The starting design is a 69-residue minibinder that lays two helices against a largely helical SEL1-like repeat protein from an unclassified Acinetobacter.

Target: MNKKTILALCLSAVFLMACSSKEQREFKSALKIAQSGDATAQMKVGDLYLSGTGTEQNIEQSVHWYKAAADQGTTVAFAWLMTQAYQGNSHADQVIRKMQQDGNIFLAHWVLDLAKKNS

Starting design: MITLEEMEEVHEEFVDLYEELRELAEKGKKSEELEKAIRTAREIVEQLGEIIKEIKRREEEERRRGRGR

The binder's N-terminal loop lies by target A85, Y86 and I96, and binder E6 forms a salt bridge with target R97. Helix 1 presents V10, F14 and L17 to a hydrophobic surface that includes target F78, M82 and L112. Helix 2 runs alongside, from target N118 past T75 to Y86. Plausible as they may seem, all structures and binding effects here are computed, not measured.

Each mutant alters the running best binder, which is replaced only when a mutant comes out ahead in the prediction.

## Mutant 1: T3->Y/I55->L/E59->Q

All three binder positions face target Y86: I55 rests against it, while T3 and E59 only graze it. Predicted affinity decreases, and the model cannot place the mutant with confidence. The surroundings of Y86 may have been disturbed, but no single substitution can be blamed.

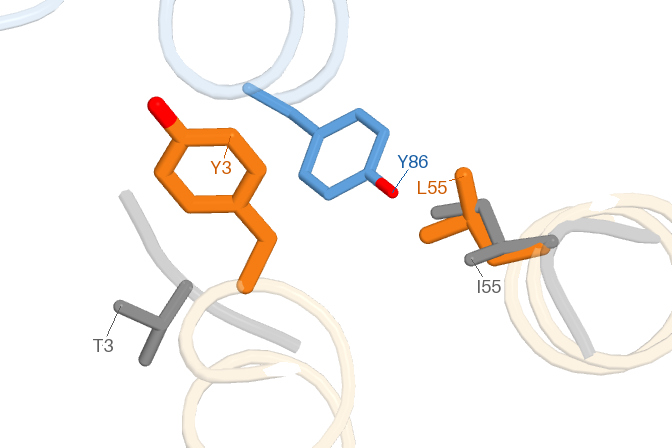
T3->Y and I55->L near target Y86, overlaid on the starting pose, with old side chains gray, new ones orange and target residues blue. The close-ups each come from a single predicted structure, whose polar contacts are dashed; the description keeps to bonds found in a majority of the models.

## Mutant 2: E59->V

Here E59, late in helix 2 and just brushing target Y86, changes alone. The substitution is predicted to be deleterious, and no reliable pose emerges. Valine is short, nonpolar and a poor helix former, which may suit this peripheral site badly.

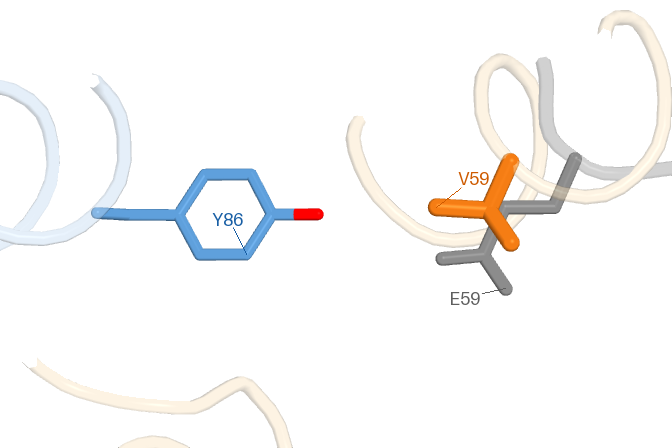
E59->V beside target Y86.

## Mutant 3: E59->R

The same glutamate at the edge of target Y86 now has its charge reversed. The effect is predicted to be neutral, so the starting design stays. Arginine touches Y86 just as lightly, suggesting that a long, polar side chain matters more than the sign of its charge.

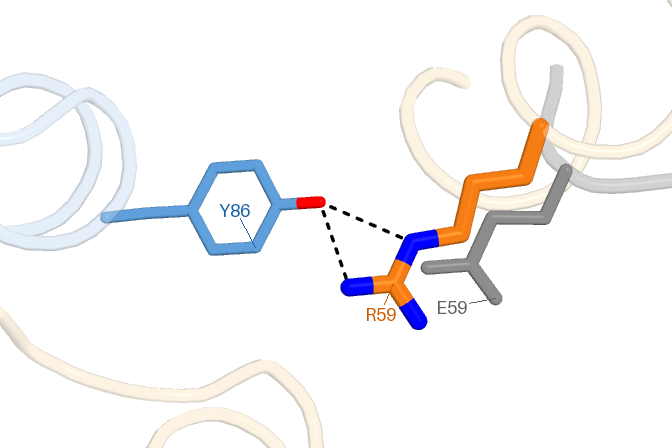
E59->R next to target Y86.

## Mutant 4: V10->A/E33->V/T40->N

Binder V10 contacts target M82 and I105, E33 lies against target L114 and N118, and T40 meets target V111. This mutant is less likely to bind, by the model, and its placement is uncertain. Alanine could leave a gap in the hydrophobic contact, though the other substitutions may contribute.

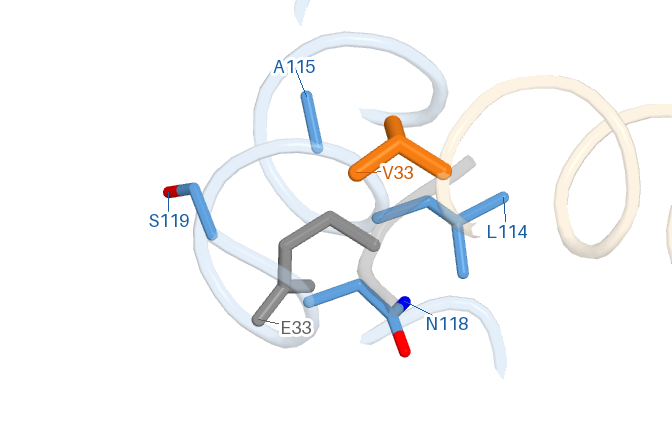
E33->V with target L114, A115, N118 and S119.

## Mutant 5: M1->F/L17->Q/K36->E

Binder M1 touches target Y86 and makes backbone hydrogen bonds to target D93 and R97. L17 sits against target A108, V111 and L112, while K36 skims target W110. The combination comes out behind in the prediction, without a dependable pose. Polar glutamine in a hydrophobic patch is a plausible cause, but it is not tested alone.

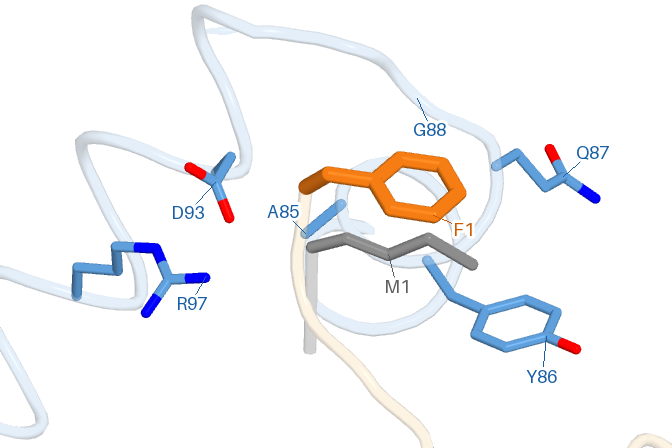
M1->F among target A85, Y86, Q87, G88, D93 and R97.

## Mutant 6: T40->E

In the starting design, T40 of helix 2 leans on target V111. With this substitution, predicted affinity increases greatly, and the mutant becomes the running best.

E40 lies along target F106 and L107 and hydrogen bonds to the backbone of target L107 and A108. These residues begin a helix, where backbone NH groups lack partners, so the carboxylate probably caps it and anchors the binder.

Other contacts shift too. Binder F14 and L17 gain target H109, and binder L21 gains target A108. Binder M1, F14 and L17 lose target Y86, A108 and V111, respectively.

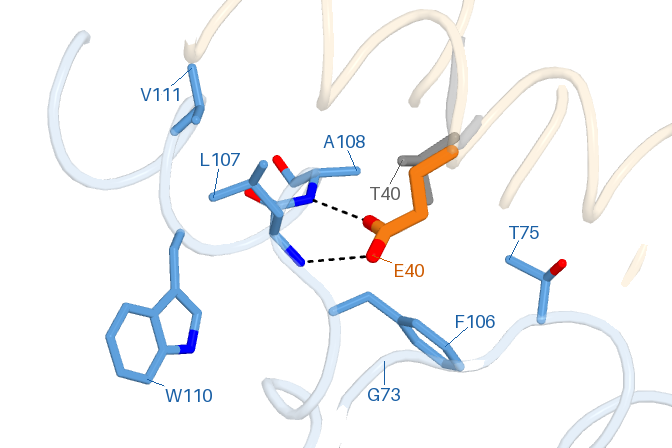
T40->E with target G73, T75, F106, L107, A108, W110 and V111.

## Mutant 7: Q47->L

Binder Q47, on helix 2, hydrogen bonds to target T75 and touches both it and V76. Leucine here is expected to enhance affinity and joins E40 in the running best. It gives up the hydrogen bond, keeps both neighbors and adds target A79. Covering these small, largely nonpolar side chains seems worth more than the polar interaction.

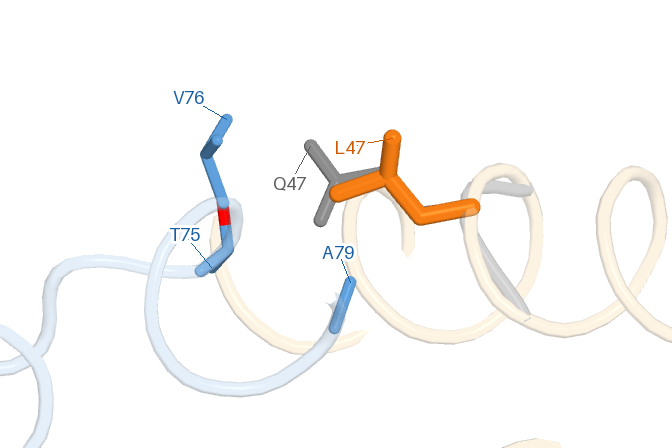
Q47->L facing target T75, V76 and A79.

## Mutant 8: I44->L

Binder I44 nestles among target T75, F78 and F106. Exchanging it for its isomer is predicted to be strongly deleterious. Leucine meets the same residues, and binder L48 gains target A79, but binder E40 loses target L107, while binder E43 and L47 lose their packing against target T75. The different branching probably shifts helix 2, so shape seems to matter as well as hydrophobicity.

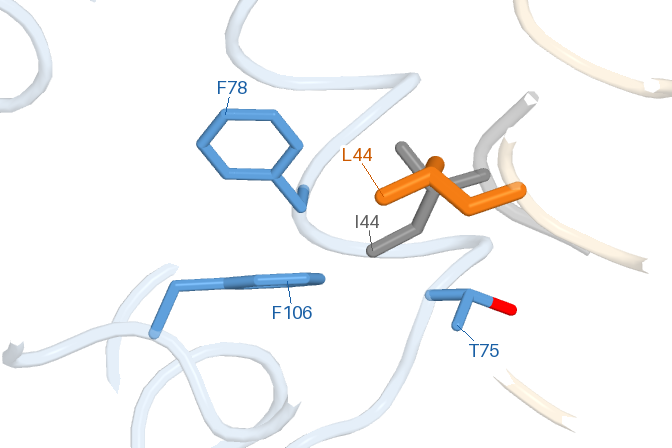
I44->L amid target T75, F78 and F106.

## Mutant 9: L17->Y/I44->A/L47->I

Binder L17 contacts target A108, H109 and L112; I44 meets target T75, F78 and F106; and L47 covers target T75, V76 and A79. The mutant falls far behind in the prediction and has no trustworthy pose. Tyrosine may crowd its site and alanine may leave a cavity, but the three effects cannot be separated.

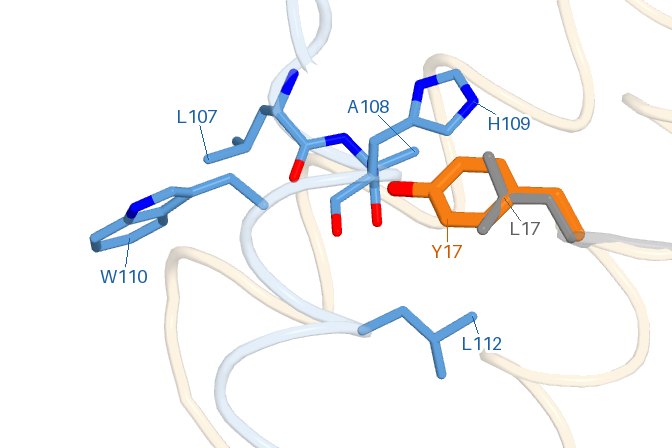
L17->Y overlaid on the earlier pose, with target L107, A108, H109, W110 and L112.

## Mutant 10: A41->F/E43->S/I51->W

On helix 2, A41 lightly touches target A108, E43 hydrogen bonds to target T75, and I51 rests on target A79. By the model, this mutant is much less likely to bind, and its position is unresolved. The large rings may not fit, or serine may be too short to reach T75.

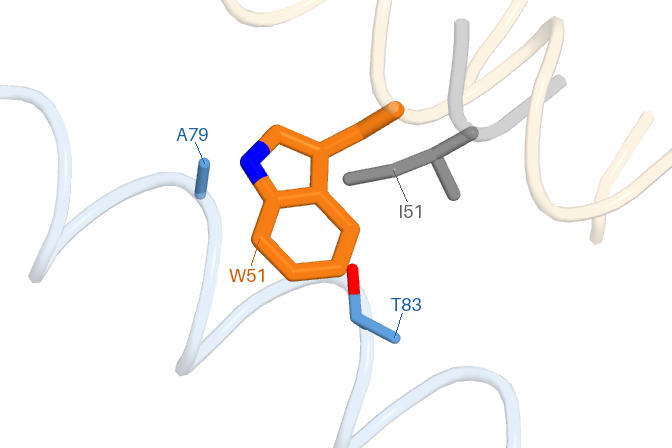
I51->W near target A79 and T83.

## Mutant 11: E13->Y

E13, on helix 1, has no consistent partner on the target. Predicted affinity drops sharply with this substitution. Tyrosine finds no lasting partner either, while binder L17 loses target H109 and binder A37 loses target V111. The effect may be indirect, as the contacts at position 13 do not explain it.

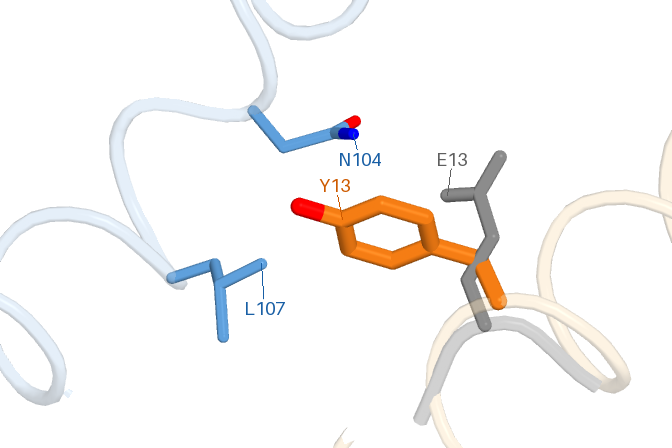
E13->Y with target N104 and L107.

## Mutant 12: L24->R

Binder L24, late in helix 1, lies against target A115. Arginine is expected to reduce affinity greatly, and the model settles on no clear pose. It puts a charge at a nonpolar contact and may also be repelled by nearby target K116.

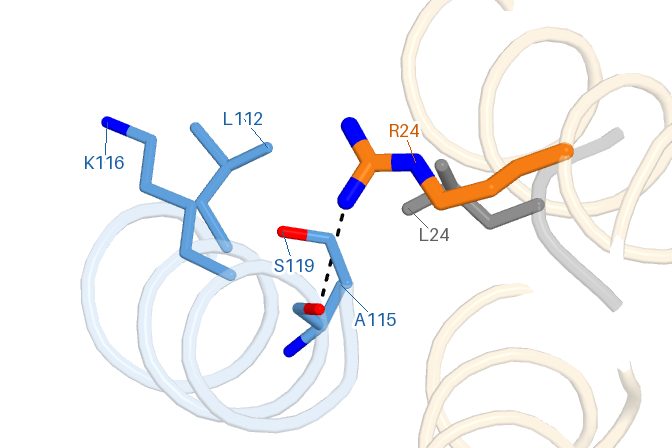
L24->R near target L112, A115, K116 and S119.

## Mutant 13: M1->P

Binder M1 now engages target D93 and R97 through backbone hydrogen bonds. Predicted affinity is about unchanged with proline, which is not adopted here. P1 makes only glancing contact with target A85, Y86, G88, D93 and R97, so the first residue probably contributes little.

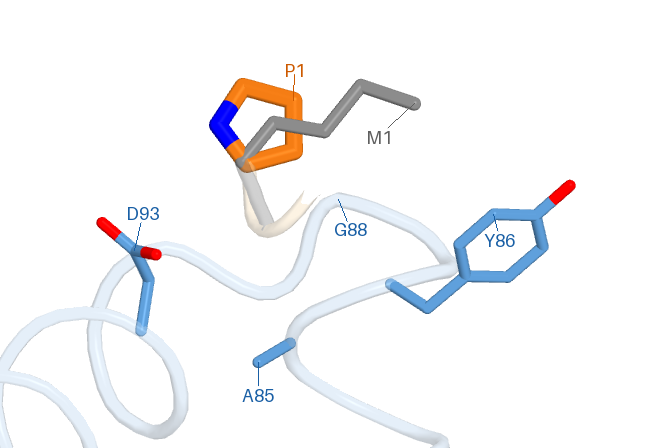
M1->P beside target A85, Y86, G88 and D93.

## Mutant 14: M1->P/I2->L/K36->E

M1, backbone-bonded to target D93 and R97, changes along with two other residues. Binder I2 touches target A85 and I96 and makes backbone hydrogen bonds to target A85 and D93; K36 rests on target L107. The mutant comes out ahead in the prediction, and all three substitutions enter the running best.

L2 keeps those interactions and also reaches target M82. P1 remains loosely engaged, and E36 still meets L107. Since proline alone is neutral, the gain may come from leucine's fuller packing, the charge reversal or the combination.

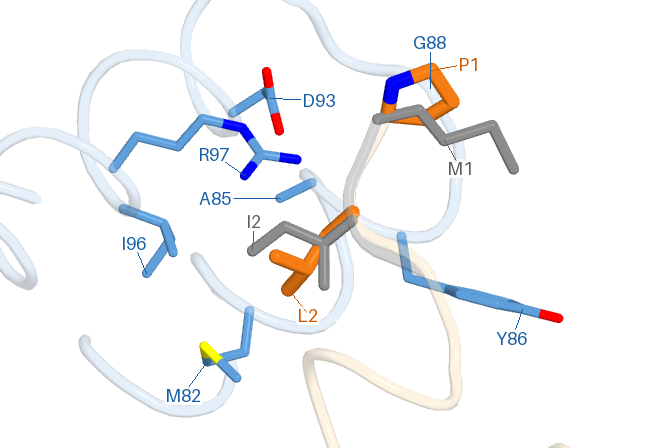
M1->P and I2->L with target M82, A85, Y86, G88, D93, I96 and R97.

## Mutant 15: V10->T

Binder V10 sits against target F78 and M82. Threonine has a similar shape, with a hydroxyl in place of a methyl. Predicted affinity decreases. T10 keeps M82 and hydrogen bonds to target Q100 but loses F78, while binder F14 loses target F106 and binder L21 loses target L112. The new bond apparently does not repay the lost hydrophobic contact.

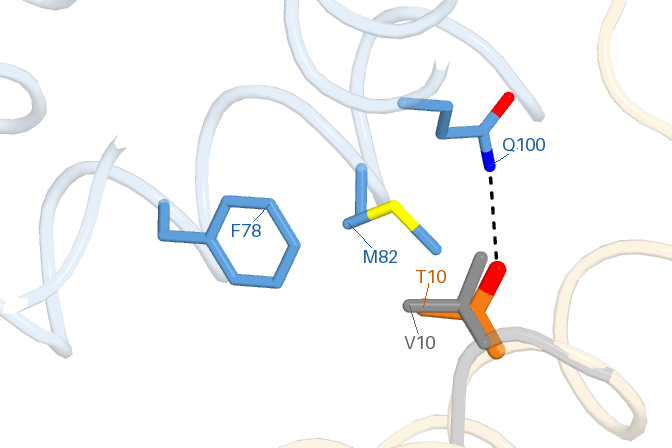
V10->T with target F78, M82 and Q100.

## Mutant 16: E59->F

In the running best, E59 hydrogen bonds to target Y86. Phenylalanine is predicted to be deleterious. It cannot make that bond and only brushes the tyrosine. Together with the valine and arginine results, this suggests a preference for polar side chains here.

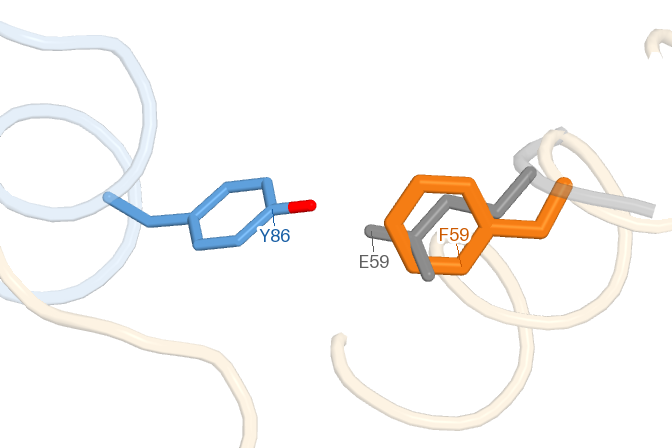
E59->F near target Y86.

## Mutant 17: V10->T/E13->Y/I44->L

Binder V10 contacts target F78 and M82, E13 has no regular partner, and I44 meets target T75, F78 and F106. Together, the substitutions are expected to reduce affinity severely, consistent with their separate results.

The changed positions keep the same partners, and binder P1 gains a backbone hydrogen bond to target R97. However, binder F14, L21 and E40 lose target H109, L112 and F106, respectively, which suggests a looser overall fit.

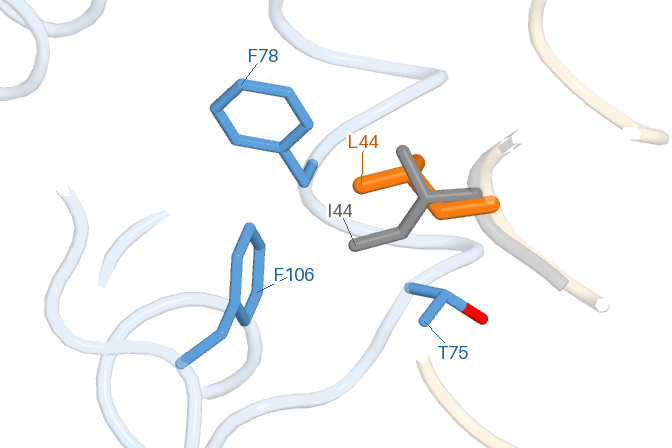
I44->L against target T75, F78 and F106.

## Mutant 18: E13->Y

Binder E13, still without a steady target contact, changes alone in the background that includes P1, L2 and E36. The mutant comes out far behind in the prediction. This time tyrosine touches and hydrogen bonds to target H109, while binder L21 loses target L112. Both single mutants at this position shed contacts elsewhere, so the ring may unsettle helix 1, though the cause remains unclear.

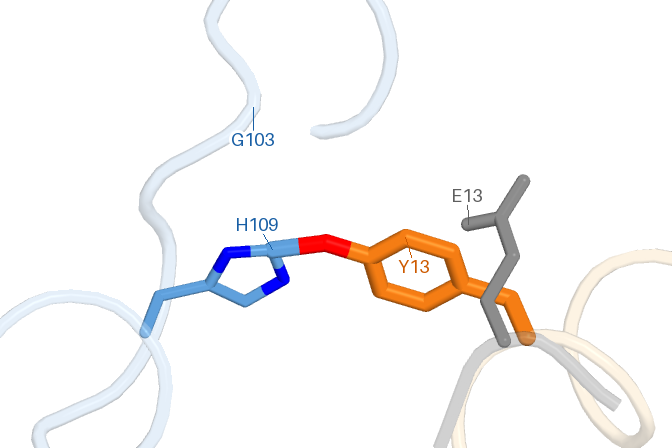
E13->Y with target G103 and H109.

## What the target wants

The overall best is mutant 14, which differs from the start by M1->P/I2->L/K36->E/T40->E/Q47->L. It comes out far ahead of the start in the prediction, with a confidently modelled interface.

Final design: PLTLEEMEEVHEEFVDLYEELRELAEKGKKSEELEEAIREAREIVELLGEIIKEIKRREEEERRRGRGR

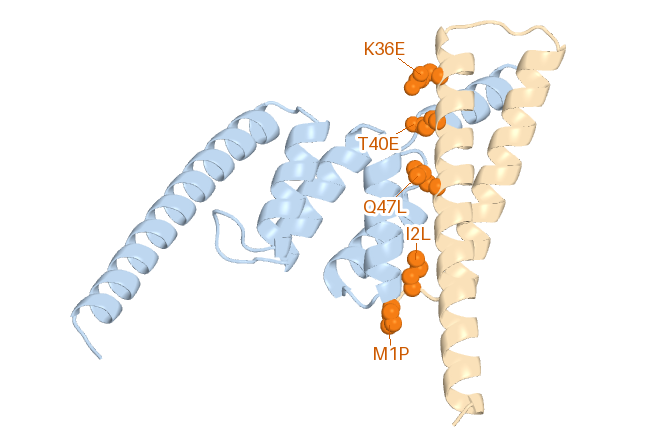
The whole final complex, with the target pale blue, the binder pale orange and side chains that differ from the start as orange spheres.

Above all, the predictions favor glutamate at binder position 40, bonded to the backbone of target L107 and A108. Nearby, they favor well-fitted hydrophobic side chains: isoleucine at 44 and valine at 10 against target F78, leucine at 47 over target V76 and A79, and leucine at 24 on target A115. Binder L2, F14, L17 and L21 extend this nonpolar face, though their individual contributions are not isolated.

Polar contacts line the edges, with binder E6, E20, E43 and E59 pairing with target R97, K116, T75 and Y86, respectively. Position 59 appears to need a long, polar side chain, and position 1 tolerates proline.

The predictions argue against polar or charged groups at binder positions 10 and 24, leucine at 44, tyrosine at 13, and valine or phenylalanine at 59. They also disfavor gaining a hydrogen bond at the expense of the surrounding hydrophobic fit.